Substitutions in a minibinder against a beta-aryl ether cleaving enzyme

One tyrosine on a helix of the target lay beneath much of the starting binder's first helix, surrounded by its aromatic and aliphatic side chains. The target was a beta-aryl ether cleaving enzyme from Hyphomicrobiales, a protein of lignin degradation, or possibly one domain of it. Every structure and binding outcome described here was computed, and none was measured.

Target sequence: MPVLDDDGRLIPDSFAIALYLEEAYPERPSLFNGEGGKALSRMVEGYSQMIVHPAIMRIALLDIHAILDEGDKAYFRQSREARLGKSFDVIAAGSEAEKAAFGAKLEPLRHMLKFQPFIGGETPLFADYIVFGALQWLRVCAGLAMLAADDPVIAWFERCLDLHESRGRTVTAA

Starting binder, 68 residues: DDDDLYELIFRIFTLQFIFDLTGRVYVMEVEVYFDDGKRPLRVYFVNDDDVDDDDDDDLRLADAAARD

Backbone model:
């Protein structure tokens, strides 16, 4: 969980941080474009947390374990077995099926991309970063080969990688 | 500059991944420019797995902040 420290003020949680920044720094470009954007971004958060992230964890469990230092491997195994209530090996055995099913779970995002280049419209908003962060996680751990090379989601993800002088590309990928 | 808060959010979502893997606390510092100067914003990553219950408490947040 991220915690922002702004001159001694502590704000936990990525969504709460974005809401704080929107109000504290109104001279900066808006992260939400108003109350409607804030409200709808909660729906995007729900989609990311309940559909996208769980699928990625099931896809990438072995890939994550393989890239961890030996000291971190034990923590990762124990924490994920406790969280998911299944043995590590049972979870990992489903990974190929989860890869095959993953593209369909992005259909809501793919539908939106028929009409605009970002969830935010012509430019990204906070809601784009919610979903981008999930896919960046997958890219780093396992790569994106389970998606077709011409998938509109790949094009959108490439646009996000290139934001802020291609900052997202500085992270090494699988 | 004008994109500095977007870059902060972008870094939060990018680095959240690394934190979730290791359970280690990370500190990220971003300079935010105001009309009269710059002020750093700091972000800590605290492992949610250590707070299995919904009873997350101020002690863990204070401890994470104190490690800076």
């Amino acid at each position: 969980m991220p915690v922002l420290d702004d001159d001694g003020r502590l704000i936990p949680d990525s969504f709460a941080i974005a809401l704080y920044l929107e109000e504290a720094y109104p001279e900066r470009p808006s992260l939400f474009n108003g109350e409607g954007g804030k409200a709808l971004s909660r729906m995007v958060e729900g989609y990311s947390q309940m559909i996208v992230h769980p699928a990625i964890m099931r896809i990438a469990l072995l890939d994550i374990h393989a890239i961890l230092d030996e000291g971190d491997k034990a923590y990762f195994r124990q924490s994920r077995e406790a969280r998911l209530g299944k043995s590590f090996d049972v979870i990992a055995a489903g990974s190929e099926a989860e890869k095959a099913a993953f593209g369909a779970k992005l259909e809501p995002l793919r539908h939106m991309l028929k009409f605009q280049p970002f969830i935010g419209g012509e430019t990204p908003l906070f809601a784009d970063y919610i979903v981008f962060g999930a896919l960046q996680w997958l890219r780093v751990c396992a790569g994106l080969a389970m998606l077709a090379a011409d998938d509109p989601v790949i094009a959108w993800f490439e646009r996000c990688l290139d934001l802020h002088e291609s900052r997202g590309r500085t992270v090494t990928a699988a | 500059d004008d994109d500095d808060l977007y870059e902060l959010i972008f870094r939060i979502f990018t680095l959240q991944f690394i934190f979730d893997l290791t359970g280690r606390v990370y500190v990220m510092e971003v300079e935010v420019y105001f009309d009269d100067g710059k002020r750093p914003l700091r972000v800590y990553f605290v492992n949610d797995d250590d707070v299995d219950d919904d009873d997350d408490d101020d002690l863990r947040l204070a401890d994470a902040a104190a490690r800076d």

That tyrosine was the target's Y129. Nearby, the binder's second strand paired with the target's M1, V3 and D5 through backbone hydrogen bonds. Each candidate was built on the running best, initially the starting binder, and compared with it. All substitutions were in the binder.

The first candidate combined L5F and E7K in the first helix. L5 had rested against the target's L21, Y25 and R28, and E7 had formed a salt bridge with its R167. The pair came out behind in the prediction, and the complex could not be modelled with confidence. Lysine beside arginine would turn attraction into repulsion, though the bulkier phenylalanine may also have contributed.

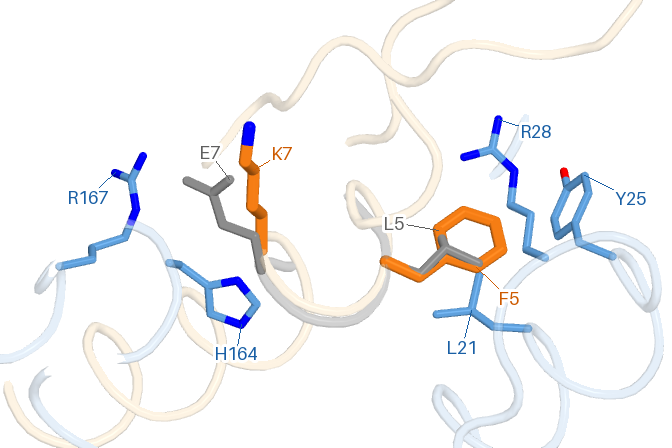
L5F and E7K near the target's L21, Y25, R28 and R167, with old side chains gray, new ones orange and target residues blue. Each close-up shows one of several predicted models, with close polar atoms joined by dashes; the text follows the consensus of the predictions, so the two can differ.

Next came Y44I and L61Y. Y44, in the second strand, had touched the target's V3 and D5, while L61 in the third helix had no regular partner. The change was predicted to be harmless, without any gain, and was not kept. I44 lost the contacts with D5 but retained the backbone hydrogen bond to V3, suggesting that the main chain mattered most here.

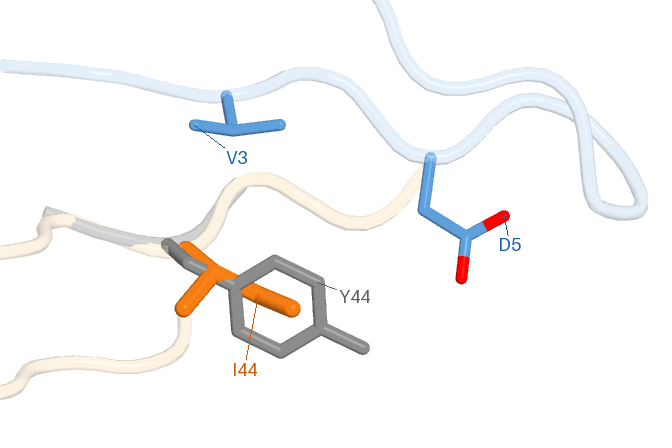
Y44I with the target's V3 and D5.

F17P altered a first-helix residue lying against the target's W137, V140 and C141, and F34H a first-strand residue against its Y25. This candidate came out ahead in the prediction and became the running best. P17 met the target's Q136, W137 and V140, and H34 stayed on Y25. The binder shifted, losing salt bridging to the target's D72 but bringing F10 against its C160 and L163. Proline usually disturbs a helix, but here it may have allowed a closer fit.

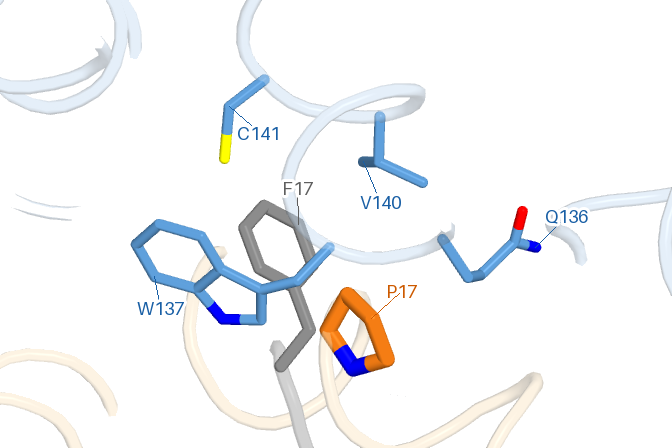
F17P with the target's Q136, W137, V140 and C141.

F13W, R42E and D48N followed. F13 had sat among the target's S14, F126, Y129, I130 and G133, R42 had paired with its D5 backbone, and D48 had grazed its M1. The set was predicted to be very harmful, leaving no reliable placement of the binder. Tryptophan may have overfilled the pocket, or glutamate may have been repelled by the target's nearby aspartates.

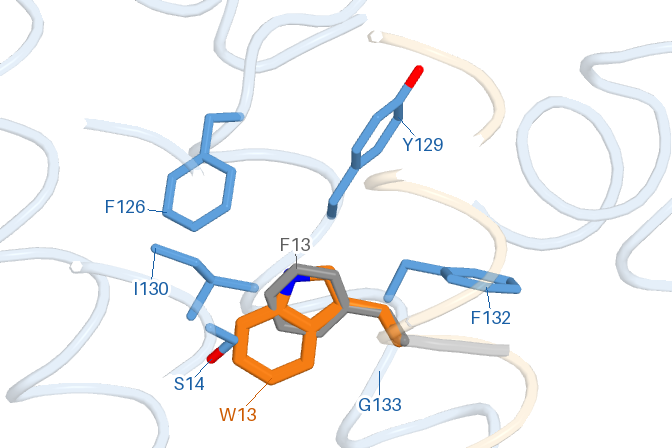
F13W with the target's S14, F126, Y129 and I130.

Another candidate joined T14P to R39K. T14 had brushed the target's F132, Q136, R167 and G168, and R39 in the second strand had formed a salt bridge with its D7. In the prediction it came out far behind. The binder moved, with P14 on the target's Q136 and K39 reaching its D6, D7 and Y25. Those contacts did not explain the loss, but a second proline, nearer the middle of the helix, may have distorted it.

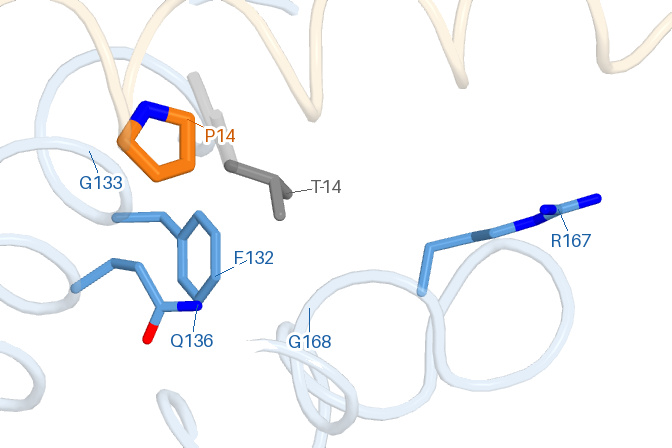
T14P with the target's F132, Q136 and R167.

D2W, D48F and D58L exchanged aspartates for hydrophobic residues. D2 had touched the target's P29, D48 had grazed its M1, and D58 had formed a salt bridge with its R80. Together they were predicted to be harmful. W2 reached the target's P124, L163 and H164 and F48 lay on its M1, but the bridge to R80 vanished. The added hydrophobic surface apparently did not compensate.

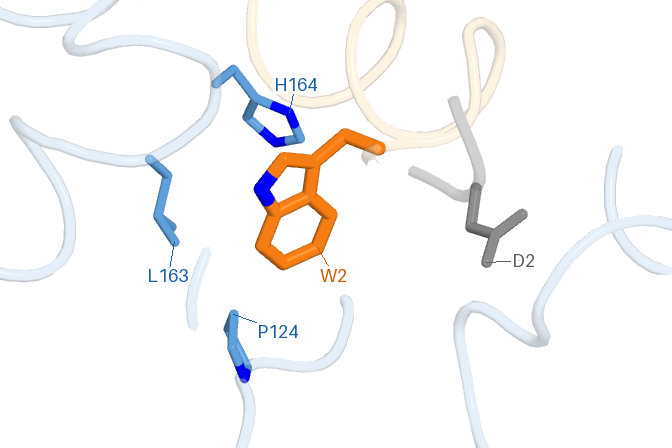
D2W with the target's P124, L163 and H164, the old binder superimposed on the new pose.

I12Q, L21V and D54W were then tested. In the first helix, I12 had contacted the target's P2 and I17, and L21 its I64, I67 and C141, while D54 had skimmed its R83. The candidate came out behind in the prediction. Q12 touched the target's P2 and S14, V21 kept only I64, and W54 found no lasting partner. Valine was perhaps too short to span that hydrophobic patch.

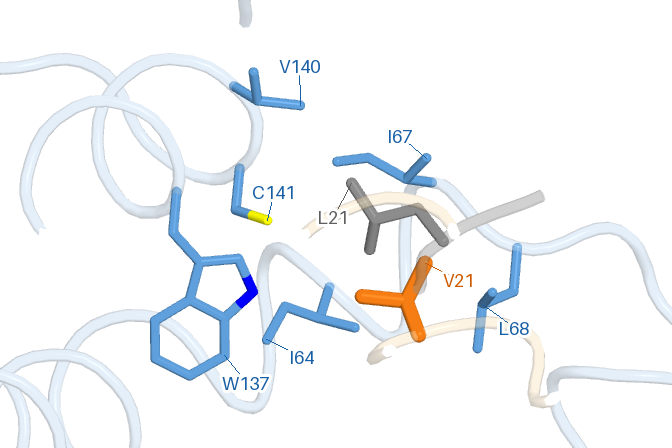
L21V with the target's I64, I67 and C141.

L5I, I9L and V32I all exchanged one aliphatic residue for another. L5 had leaned on the target's L21, Y25 and R28, I9 on its A18, L21, L31, F126 and Y129, and V32 in the first strand on its Y25. Predicted to be helpful, this set was carried forward. I5 added the target's L31, I32 added its R28, and L9 gave up A18. Small changes in shape probably improved the fit while preserving hydrophobic character.

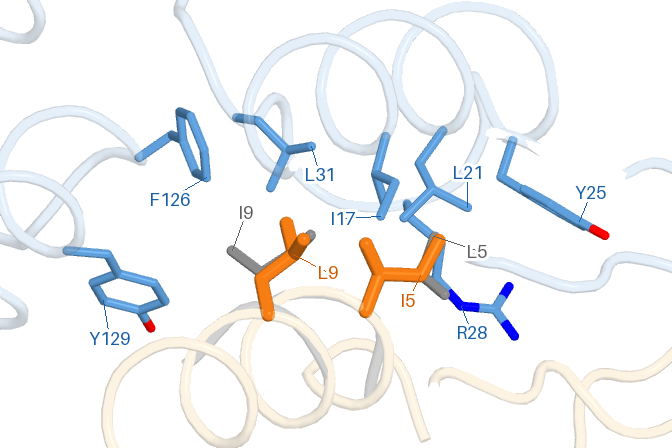
I9L and L5I with the target's L21, Y25, L31 and F126.

The next set was F13K, D20S and V46I. F13 had occupied its pocket beside the target's Y129, D20 had hydrogen-bonded to its W137, and V46 had touched its M1 and V3. The prediction put this candidate behind. K13 hydrogen-bonded to the target's S14 but lost I130 and G133, S20 lost its partner, and I46 kept only the backbone bond. Placing a charge among hydrophobic residues was a likely cost.

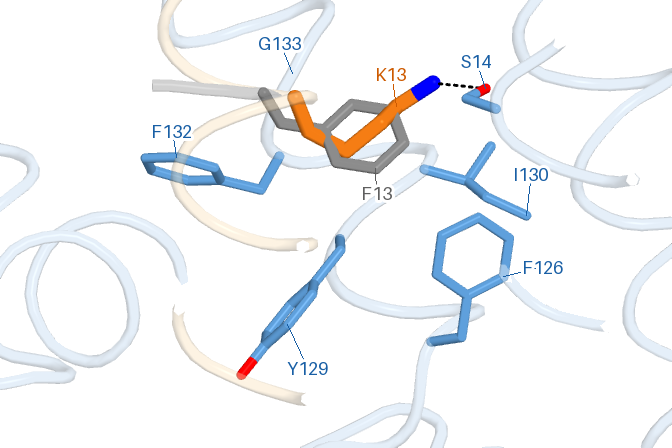
F13K with the target's S14, F126, Y129 and I130.

Y33N and L59I lay at or beyond the edge of the interface: Y33 in the first strand had only grazed the target's R28, and L59 in the third helix had no regular partner. They came out ahead in the prediction, giving a new running best. Neither position gained contacts, although the binder's T14 acquired a backbone hydrogen bond to the target's Q136. The benefit may have been indirect.

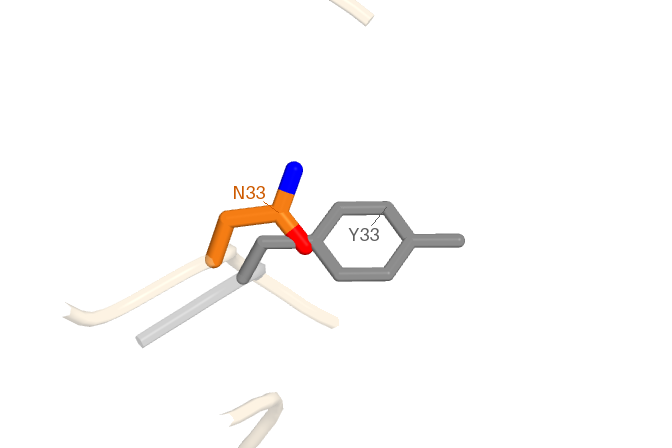
Y33N, with no target residue near enough to be drawn.

L21M arrived with V30F and G37R. L21 had touched the target's I64, I67 and C141, whereas the two strand positions had made no sustained contact. The combination was predicted to be helpful and was retained. M21 held I64 and C141, and F30 and R37 remained without partners. The pose shifted, bringing the binder's Q16 onto the target's M1 and moving L9 off its Y129. Methionine's flexible reach may have suited the patch, but its effect was not isolated.

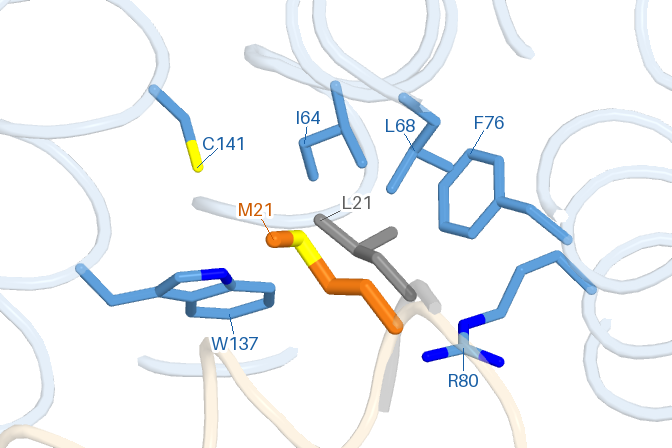
L21M with the target's I64, W137 and C141, the old binder superimposed on the new pose.

E7R and R24E reversed two charges. E7 had touched the target's H164 and formed a salt bridge with its R167, and the loop residue R24 had formed one with its D72. This candidate came out behind in the prediction. Both bridges disappeared, although R7 still touched H164. As with E7K, a mismatch of charge was the probable reason.

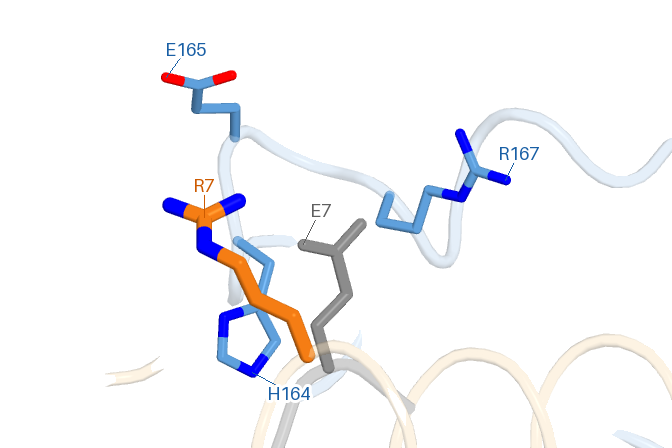
E7R with the target's H164, E165 and R167.

L8F was paired with F45N. L8 in the first helix had lightly touched the target's L4 and L21, and F45 in the second strand had rested on its P2. The predicted effect was strongly harmful. F8 pressed more fully on L4 and L21, while N45 left P2 and merely brushed the target's M1. Losing the ring on the proline, or crowding at position 8, could have been responsible.

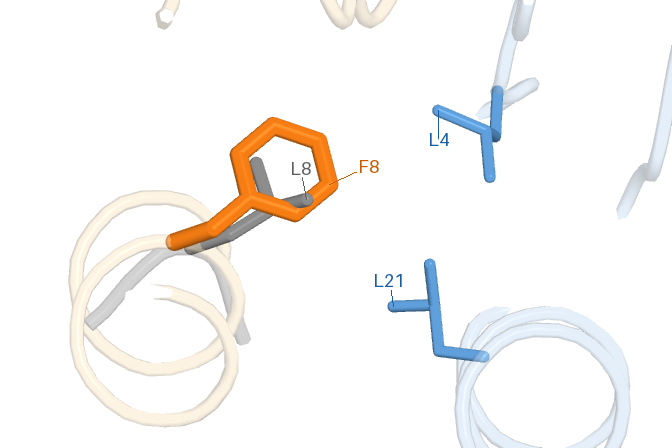
L8F with the target's L4 and L21.

L8N, Q16M and I32A came next. Besides the light contacts of L8, Q16 had touched the target's M1 and P2 and hydrogen-bonded to the M1 backbone, and I32 had lain on its Y25. The candidate came out far behind in the prediction, with no dependable pose. Methionine cannot donate that side-chain hydrogen bond, and the other substitutions removed hydrophobic surface, so several losses may have added up.

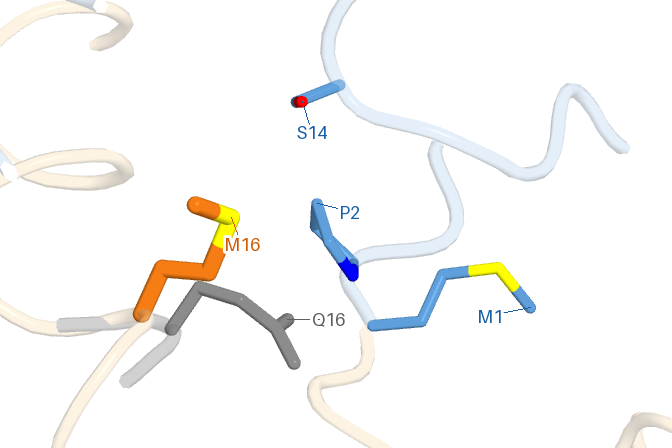
Q16M with the target's M1, P2 and S14.

Y6R, I18L and H34F formed another candidate. Y6 had nestled among the target's P29, S30, L31, L125 and Y129, hydrogen-bonding to the S30 backbone. I18 had touched its V140, and H34 its Y25 and E27. These substitutions were predicted to be harmful. R6 kept only Y129, L18 stayed on V140, and F34 lost the hydrogen bond to E27. Arginine seemed a poor replacement for a closely surrounded ring.

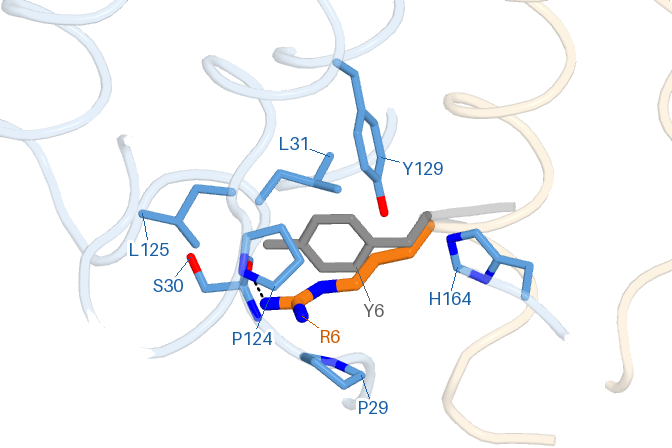
Y6R with the target's P29, S30, L31, L125 and Y129.

Q16F and D49I replaced polar residues. Q16 had hydrogen-bonded to the target's M1, and D49 in the second helix had made a hydrogen bond to its Y75 and a salt bridge with its R83. The pair came out behind in the prediction. F16 still lay against M1 and P2, but without the hydrogen bond, and I49 lost both partners. The missing polar interactions plausibly accounted for the decline.

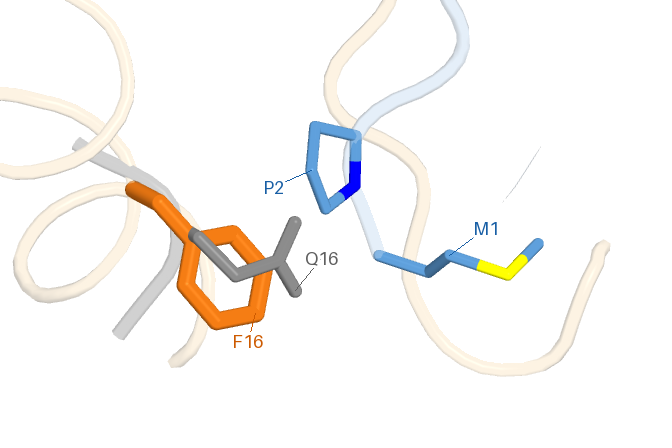
Q16F with the target's M1 and P2.

Y6R was also tried with D49R, changing the tyrosine beside the target's Y129 and the aspartate engaging its Y75 and R83. The prediction rated this harmful. R6 kept Y129 and the hydrogen bond to the target's S30 but lost the other packing, and R49 only leaned on Y75. The hydrogen bond alone was apparently insufficient, though reversing the charge near R83 probably cost something too.

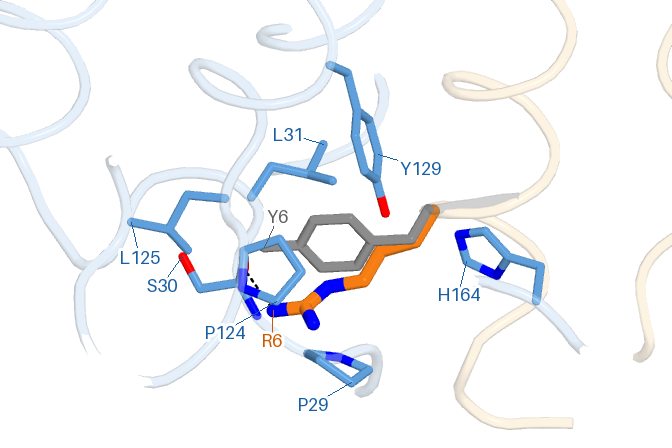
Y6R with the target's S30, L31, L125 and Y129.

I5A, L8W and Q16Y all lay in the first helix. I5 had touched the target's L21, Y25, R28 and L31, L8 had skimmed its L4 and L21, and Q16 had engaged its M1 and P2. The candidate came out far behind in the prediction. A5 kept only R28, W8 lay on L21, and Y16 preserved the glutamine's contacts, hydrogen bond included. A cavity at position 5 or excess bulk at 8 seemed the likelier cause.

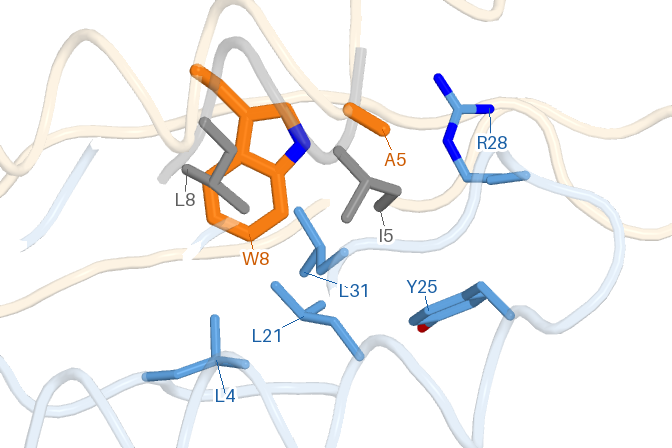
I5A and L8W with the target's L4, L21, Y25, R28 and L31.

The best design overall carried L5I, I9L, F17P, L21M, V30F, V32I, Y33N, F34H, G37R and L59I. It came out far ahead of the starting binder in the prediction, with a confidently modelled interface.

Final binder: DDDDIYELLFRIFTLQPIFDMTGRVYVMEFEINHDDRKRPLRVYFVNDDDVDDDDDDDIRLADAAARD

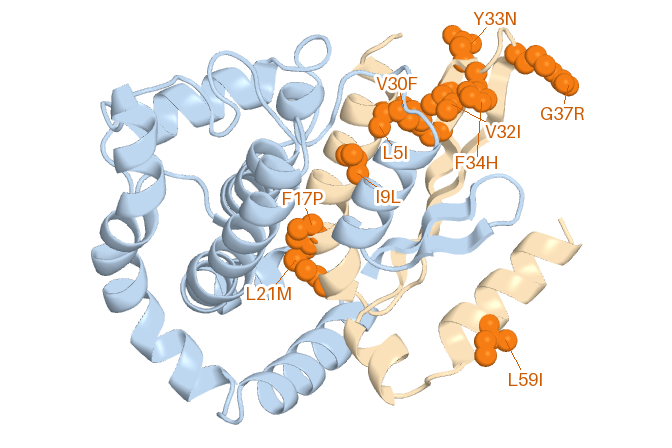
The whole final complex, with the target pale blue, the binder pale orange and side chains that differ from the start as orange spheres.

Because substitutions came in groups, preferences at single positions remained inferences. The predictions favored a first helix with tyrosine at 6 and phenylalanines at 10 and 13 around the target's Y129, and branched aliphatic residues at 5 and 9 against its L21 and L31. They also favored leucine at 8, proline at 17 beside the target's W137, and a hydrophobic residue at 21 long enough to reach its I64 and C141. The second strand supplied backbone pairing and a ring at 45 on the target's P2, while I32 and H34 covered its Y25.

Around this core, the predictions favored complementary polar groups: the binder's E7 facing the target's R167, R24 facing D72, D49 facing R83, and Q16 bonding to the M1 backbone. They argued against reversing those charges, putting charged residues at 6 or 13, adding bulk at 8 or 13, shrinking 5 to alanine, and placing proline at 14.